# Shaping a minibinder against a head-tail connector protein

The target, a head-tail connector protein from the Brucella/Ochrobactrum group, or possibly one domain of it: MLAPVRLSISAIMPVTLADAKAHVGAVGFTDDDPQLEGFIKAAVGSLERTLTTALVDQSWRQDLGCWSTITILRPGPVIDVSSVKYVDESGEVRTLPASSYGLFADVSGYYLQIFNRDLPRLADRPDAISVIYSCGFDADTFPPELKTAILLHVGLLFSFRGDPQVPRIEDNSAYQALIWPYRKPKV

The starting binder, 65 residues long: DEVIRLDDPFVVEIHRDGRVPIRYRDGDSIHLLIFRYDGPPTPAQVRAAIRHARRAYRRRQRAAQ

In silico complex, binder last:
Amino acid sequence: MLAPVRLSISAIMPVTLADAKAHVGAVGFTDDDPQLEGFIKAAVGSLERTLTTALVDQSWRQDLGCWSTITILRPGPVIDVSSVKYVDESGEVRTLPASSYGLFADVSGYYLQIFNRDLPRLADRPDAISVIYSCGFDADTFPPELKTAILLHVGLLFSFRGDPQVPRIEDNSAYQALIWPYRKPKV
Amino acid sequence: DEVIRLDDPFVVEIHRDGRVPIRYRDGDSIHLLIFRYDGPPTPAQVRAAIRHARRAYRRRQRAAQ
């Protein structure tokens, strides 16, 4: 099973430029807007890595070399399996009918489940199957504590802009307290 | 066990063992999402599962056009 690959990510962030400007005291100025937008993206990306979680709408591909009844999909939360495509024995790309699979979710995560027992034969390659899926938090119910954590990180980056030694957000106790409920247990 | 019909296209089942299967139609295809909880699902858990399914449905509608 190859590593999953991100195909796209939305430019719509869970924190607005206006929110960031209010946080750092830049309301009424536009000089720092491009830098603040960059800090928002950096803070969100850092938090996605820390939580191993898709906070922003994004699309991913998971490649497989053979059929499996259950395939774990990361990062979560997974919204939908958009398609399951495969390369058949003749080398043609086909689409598995949606009736042959479903999205399964439990406390452990998100999974593709394949129901069909008469699965087609595949080309002999590590990417014979491609699962396309969408991930991300629902913007309408995005946790306020994660918004606050992002803003704390933006504030840190803004305060130390131009400084080669930026303090680590991971060492900030308020940040850690805010994100703690969203951390995944170690395997 | 309960079967709840929502506005087309959703059908929701609520099972005492914690499963909440949700089926929805998109064209000629029926898609399945299955949420599993510890013990009988609470009303809040069922609402969250339905919200998830609606979000998945909306994404398919936008992707189709």
């Amino acid at each position: 099973m190859l590593a999953p690959v991100r195909l796209s990510i939305s430019a719509i962030m869970p924190v607005t430029l206006a929110d960031a400007k209010a946080h750092v005291g830049a309301v009424g100025f536009t000089d720092d807007d491009p830098q603040l937008e960059g800090f928002i993206k950096a803070a969100v990306g850092s938090l996605e890595r820390t939580l191993t979680t898709a906070l922003v709408d994004q699309s991913w591909r998971q490649d497989l070399g053979c059929w499996s009844t259950i395939t774990i999909l990361r990062p979560g939360p997974v919204i939908d399996v958009s398609s399951v495509k495969y390369v058949d024995e003749s080398g043609e790309v086909r689409t598995l009918p949606a009736s042959s699979y479903g999205l399964f979710a439990d406390v452990s995560g998100y999974y593709l489940q394949i129901f069909n027992r008469d699965l087609p034969r595949l080309a002999d390659r590590p990417d014979a199957i491609s699962v396309i899926y969408s991930c991300g938090f629902d913007a309408d119910t995005f946790p306020p504590e994660l918004k606050t954590a992002i803003l704390l990180h933006v504030g840190l980056l803004f305060s130390f802009r131009g400084d080669p030694q930026v303090p680590r957000i991971e060492d900030n106790s308020a940040y850690q307290a805010l994100i703690w409920p969203y951390r995944k247990p170690k395997v | 066990d309960e079967v709840i019909r929502l506005d087309d296209p959703f059908v929701v089942e609520i099972h005492r063992d914690g499963r909440v299967p949700i089926r929805y139609r998109d064209g000629d295809s029926i898609h399945l999402l299955i949420f599993r909880y510890d013990g009988p699902p609470t009303p809040a858990q069922v609402r969250a599962a339905i919200r998830h399914a609606r979000r998945a449905y909306r994404r398919r509608q936008r992707a189709a056009q």

The site has two parts. The binder's fourth strand pairs with the target strand running from Leu103 to Ala105, while the binder's helix lies against target Ile79 and Asp80 and reaches Asp57 and Ser134. Each design changes the incumbent, the best binder so far, and is compared with it. However plausible they look, all structures and binding effects here are predictions, not measurements.

## Methionine in place of Phe35, phenylalanine in place of Arg36

What happens when the aromatic ring moves one step along the binder's strand?

Result: A predicted loss. Met35 still touches target Ala105, and Phe36 keeps the old contacts while adding target Asp106. The contacts do not explain the loss, and neither change can be blamed alone.

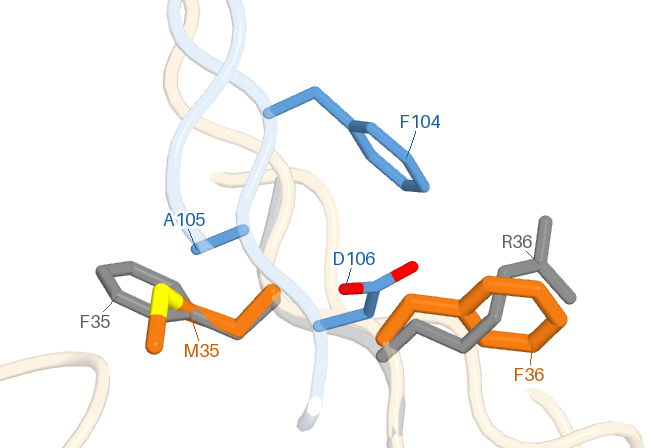
Met35 and Phe36 near target Phe104, Ala105 and Asp106, with old side chains gray, new ones orange and target residues blue. Dashes in these pictures mark polar contacts in a single prediction; a bond that most other predictions lack is treated as absent in the text.

## Lysine in place of Leu33

How does a positive charge fare at this strand position?

Result: Predicted affinity decreases sharply. Leu33 rests against target Leu103, whereas the lysine design has no reliable modelled placement. A charge probably suits this hydrophobic contact poorly.

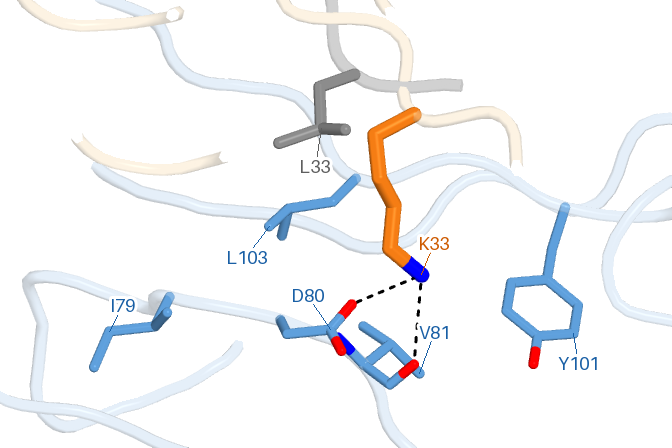
The Lys33 change, with target Ile79, Val81 and Leu103.

## Proline in place of Leu32, threonine in place of Ile34

What do smaller side chains do to the paired strand?

Result: The design is predicted to bind worse. Backbone pairing survives and Thr34 still meets target Phe104, but position 32 trades target Phe115 for Gly102. Proline generally fits strands badly, though this pair cannot isolate its effect.

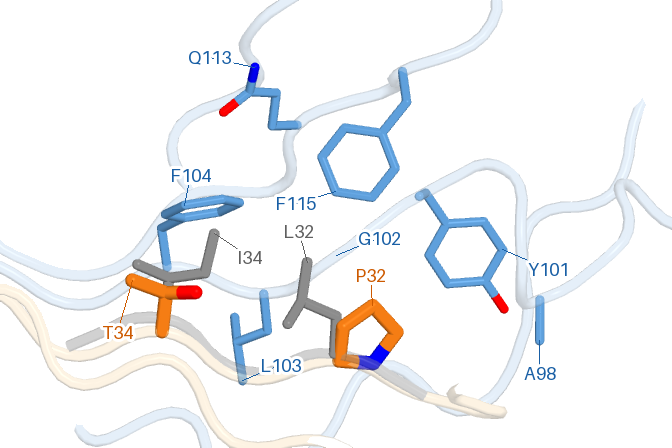
Pro32 and Thr34 near target Gly102, Phe104 and Phe115.

## Alanine in place of Phe35

Does the binder need a large side chain here?

Result: The change is predicted to be harmful. Alanine hardly reaches target Ala105. Binder Ile30 picks up target Ala98 and Ser99, but binder Leu32 loses its hold on target Leu103 and Phe115, suggesting that the ring helps seat the whole strand.

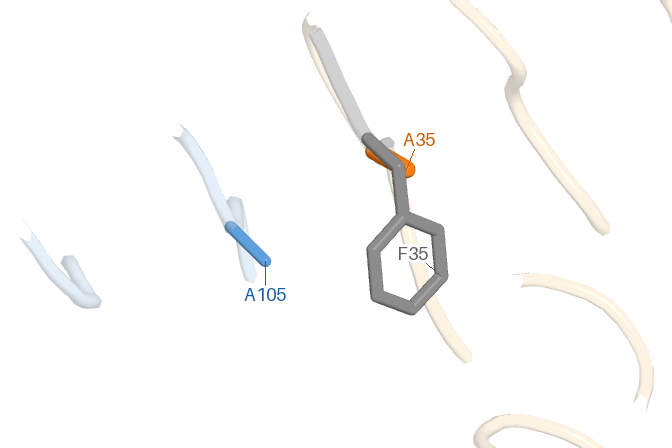
The Ala35 change beside target Ala105.

## Alanine in place of Ile34, histidine in place of Ala56

What follows from shrinking a strand residue and enlarging a helix residue?

Result: A large predicted loss, with no trustworthy model of the complex. Alanine may cover target Phe104 less well than isoleucine, or histidine may crowd target Ile79 and Asp80, where Ala56 sits.

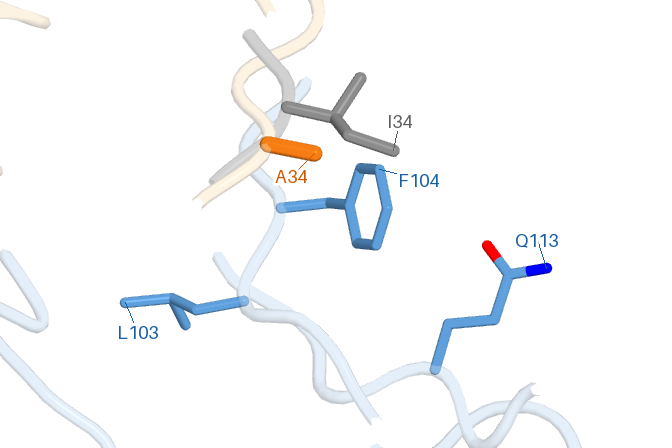
The Ala34 change, with target Leu103 and Phe104.

## Aspartate in place of Phe35

How is a negative charge received at this strand position?

Result: The design is predicted to bind far more weakly. Its position on the target is uncertain, but a carboxylate is presumably a poor substitute for a ring against nonpolar target Ala105.

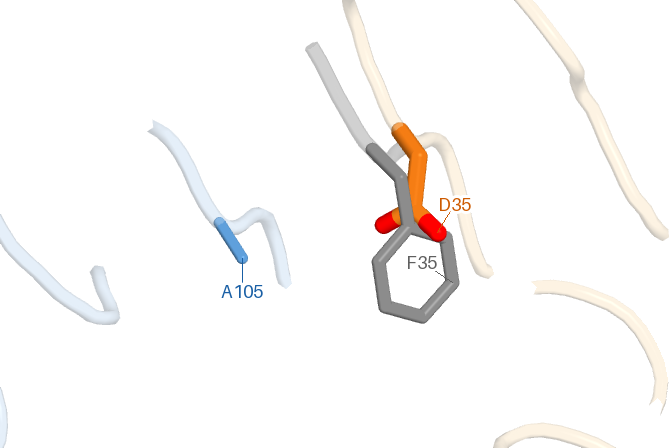
The Asp35 change beside target Ala105.

## Asparagine in place of Arg59

What does a short, neutral side chain do on the binder's helix?

Result: Predicted affinity increases, and this design becomes the incumbent. Asn59 keeps the hydrogen bond to target Ser134 but gives up the salt bridge to target Asp57 and the packing on Ile79 and Ser134. Those losses do not explain a gain; perhaps the shorter chain costs less to hold still.

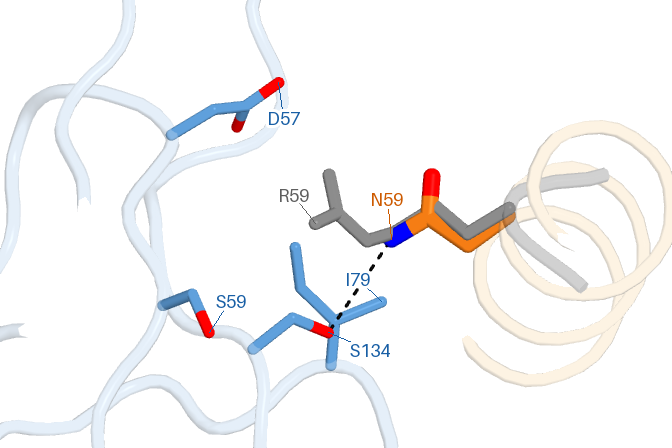
The Asn59 change, with target Asp57, Ile79 and Ser134.

## Tyrosine in place of Phe35

How much difference does a hydroxyl make?

Result: Predicted affinity falls steeply. No dependable binding arrangement emerges to show why. The ring that meets target Ala105 may have no room, or no partner, for a polar tip.

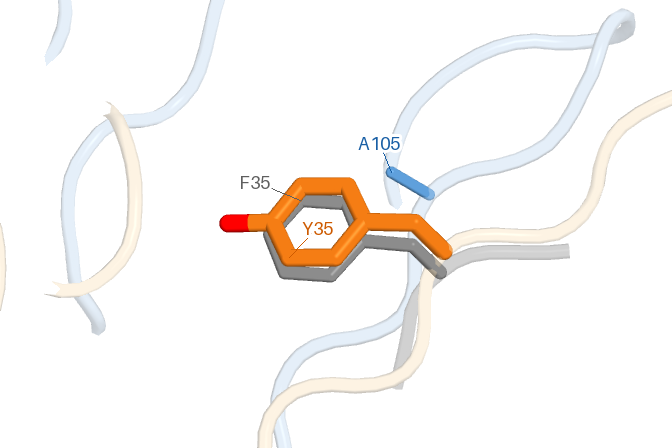
The Tyr35 change beside target Ala105.

## Methionine in place of His31, tyrosine in place of Arg60

What if both strand and helix become more hydrophobic?

Result: The pair is predicted to be very harmful, and the complex cannot be modelled with confidence. His31 only grazes target Ala98, while Arg60 bonds to target Asp80 and the Val81 backbone. Removing that salt bridge is a plausible but unisolated cause.

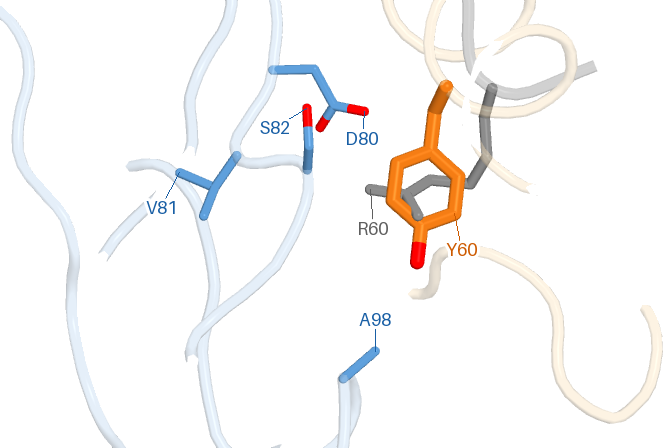
The Tyr60 change, laid onto the earlier design's pose, near target Asp80, Val81 and Ser82.

## Threonine in place of Ile34, methionine in place of Arg36

How does the binder's strand respond to this combination?

Result: A predicted gain, and both changes enter the incumbent. In the previous incumbent, Arg36 offers only a backbone bond to target Ala105; Met36 keeps it and lies against target Phe104, Asp106 and Tyr111. Thr34 preserves isoleucine's contacts, and binder Leu32 now reaches Phe104 too. Better coverage of these aromatic rings may contribute.

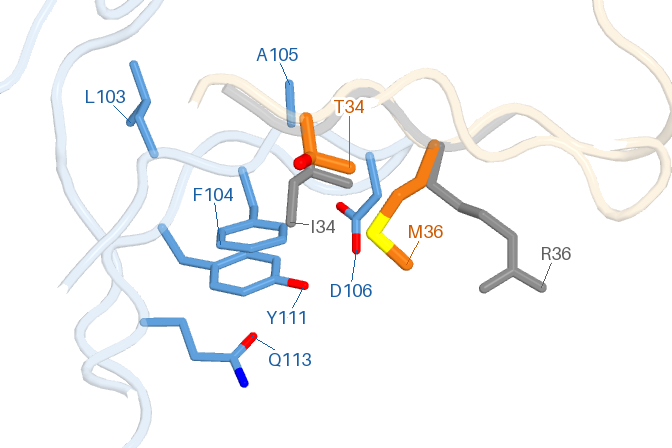
Thr34 and Met36 with target Phe104, Asp106 and Tyr111.

## Isoleucine in place of Thr34

What happens if only position 34 reverts?

Result: The design is predicted to bind more weakly, so threonine contributes in this setting. The position's own contacts are unchanged, but binder Leu32 loses target Phe104. Isoleucine's larger branch may hinder its neighbor's approach.

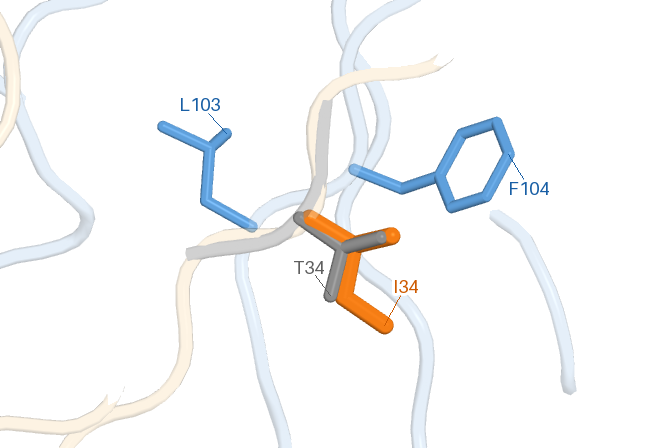
The Ile34 change beside target Leu103 and Phe104.

## Arginine in place of His31

What does a long, charged side chain do at this end of the strand?

Result: The design is predicted to bind more tightly and takes over as incumbent. Where histidine only brushes target Ala98, arginine packs against it and hydrogen-bonds to the target backbone at Val81 and Ser82, probably thanks to its reach. Binder Asn59 also engages target Asp80, and binder Arg60 shifts its hydrogen bond from Val81 to Ser82.

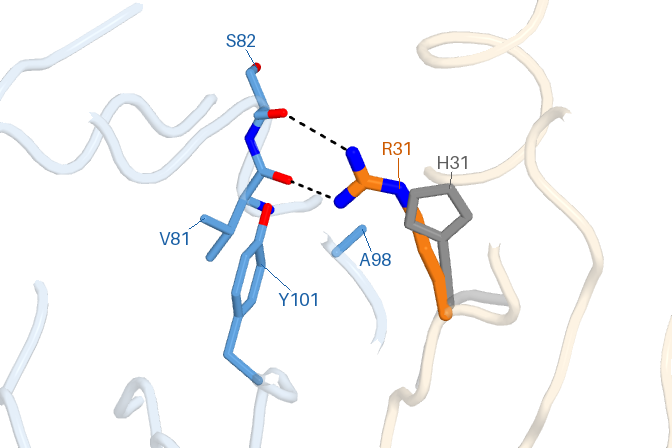
The Arg31 change, with target Val81, Ser82 and Ala98.

## Arginine in place of Phe35, tyrosine in place of Arg60

What if charge moves to the strand and a ring to the helix?

Result: Predicted affinity decreases. Arg35 still touches target Ala105, but Tyr60 forfeits the salt bridge to target Asp80 and the bond to Ser82. Binder Asn59 also lets go of Asp80. The thinner polar network may be responsible, though either change could contribute.

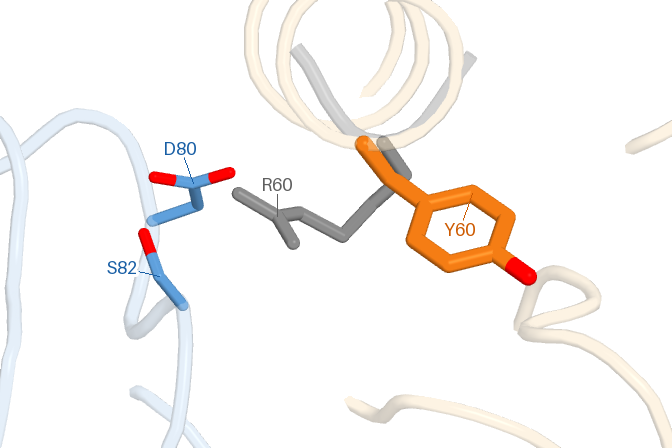
The Tyr60 change beside target Asp80 and Ser82.

## Tryptophan in place of His52

How does a bigger ring sit on the binder's helix?

Result: The design is predicted to bind much worse. Tryptophan gains target Leu103 and Ala105 but loses histidine's packing and backbone hydrogen bond at target Ile79. Binder residues 36, 59 and 60 also shed contacts, suggesting that the bulk disturbs the wider fit.

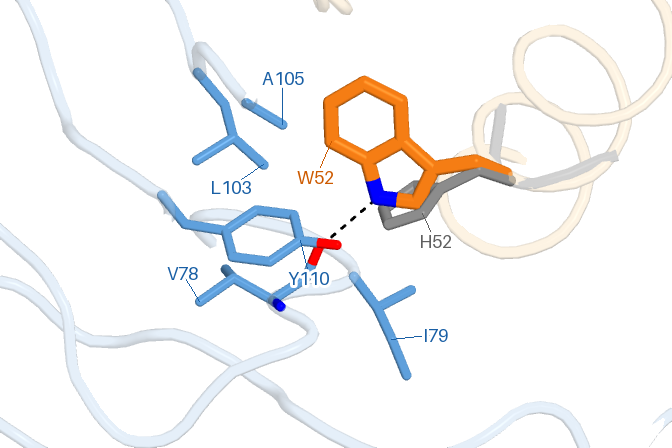
The Trp52 change among target Ile79, Leu103, Ala105 and Tyr110.

## Methionine in place of Thr34

What does an unbranched side chain do here?

Result: The change is predicted to be harmless, with no clear gain, so Thr34 stays. Backbone pairing and contact with target Phe104 persist, and binder Ser29 adds a touch on target Ala98. Threonine's hydroxyl therefore seems dispensable.

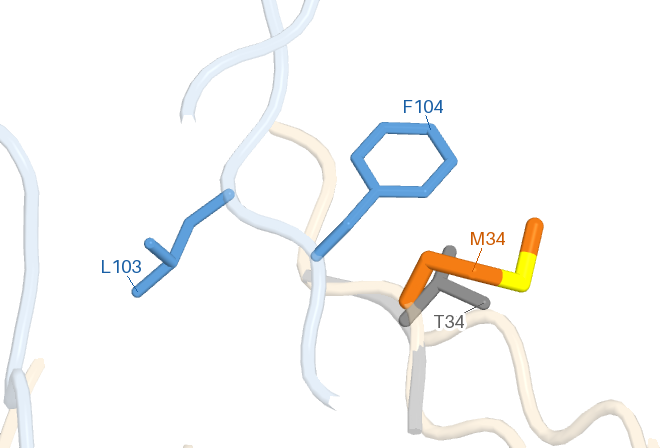
The Met34 change beside target Leu103 and Phe104.

## Leucine in place of Phe35

Can an aliphatic side chain stand in for the ring?

Result: A predicted loss. Leucine makes only glancing contact with target Ala105, so hydrophobicity alone appears insufficient without phenylalanine's shape and reach.

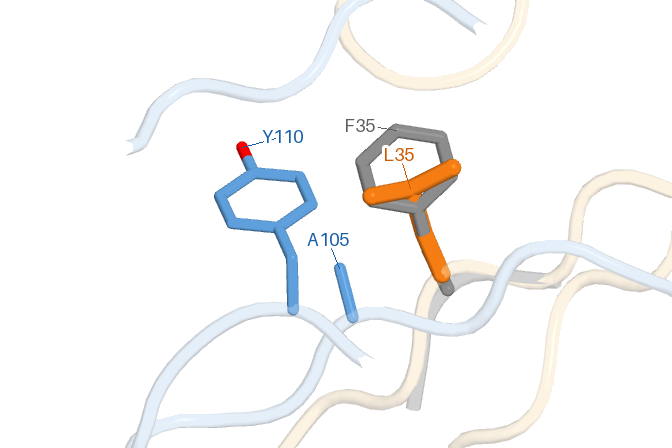
The Leu35 change near target Ala105 and Tyr110.

## Valine in place of His52, arginine in place of Asn59

How do these helix changes act together?

Result: Predicted affinity drops heavily. Valine still touches target Ile79 but loses Tyr110 and cannot make histidine's hydrogen bonds to the target backbone. Arg59 keeps target Ser134 but drops Asp80, without regaining the Asp57 salt bridge. Both changes may matter.

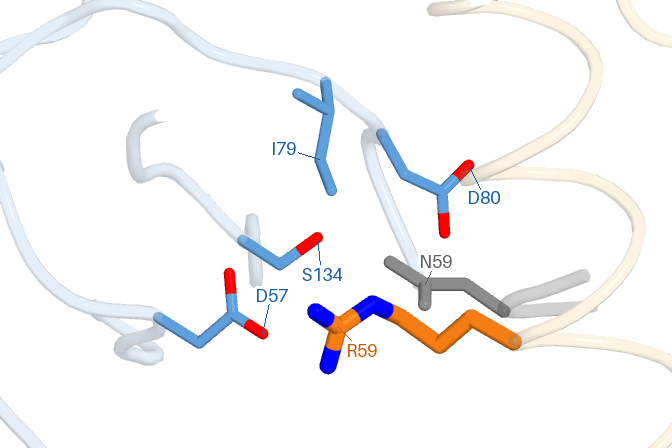
The Arg59 change, with target Asp57, Asp80 and Ser134.

## Glutamine in place of Arg31

What does a neutral hydrogen-bond donor do here?

Result: A large predicted loss. Glutamine only skims target Val81 and Ala98, the bonds to the target backbone vanish, and binder Arg60 loses target Ser82. Like histidine, it probably lacks arginine's reach or charge.

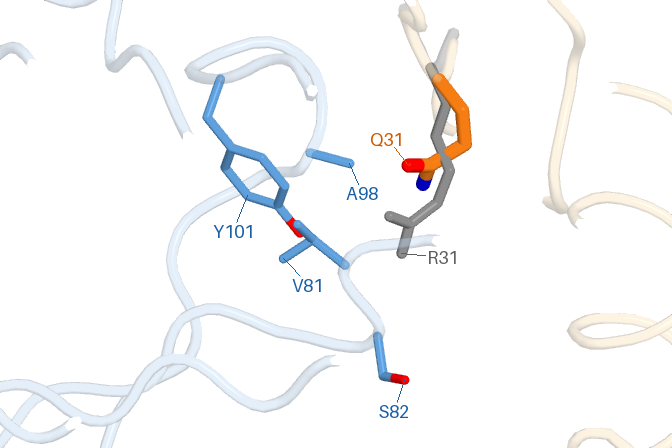
The Gln31 change near target Val81, Ser82 and Ala98.

## What this target wants

The best design overall carries Arg31, Thr34, Met36 and Asn59. It is predicted to bind far better than the start, with a confidently modelled interface.

Its sequence: DEVIRLDDPFVVEIHRDGRVPIRYRDGDSIRLLTFMYDGPPTPAQVRAAIRHARRAYRNRQRAAQ

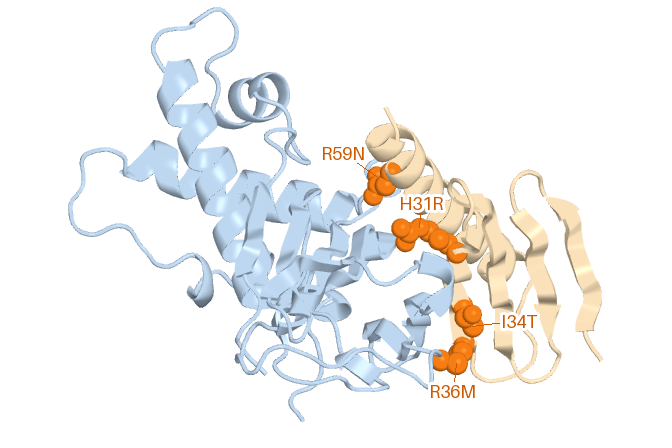
The final complex, with the target pale blue, the binder pale orange and side chains that differ from the start as orange spheres.

The predictions favor a binder strand paired with target Leu103 and Ala105, with leucines at 32 and 33 covering nonpolar target residues. They favor arginine at 31 to reach the target backbone, threonine or methionine at 34, and phenylalanine at 35, where every design with a replacement fares worse. Met36 covers target Phe104 and Tyr111, though its effect is never isolated.

On the helix, they favor His52 against the target backbone at Val78 and Ile79, and short, polar Asn59 by target Asp80 and Ser134. Arg55 and Arg60 supply salt bridges to target Asp57 and Asp80, although Arg55 is never varied and Arg60 never alone.

The predictions argue against lysine at 33, a charged, polar or smaller residue at 35, tryptophan at 52 and glutamine at 31. Proline at 32, valine at 52, histidine at 56 and tyrosine at 60 are also suspect, but appear only alongside other changes.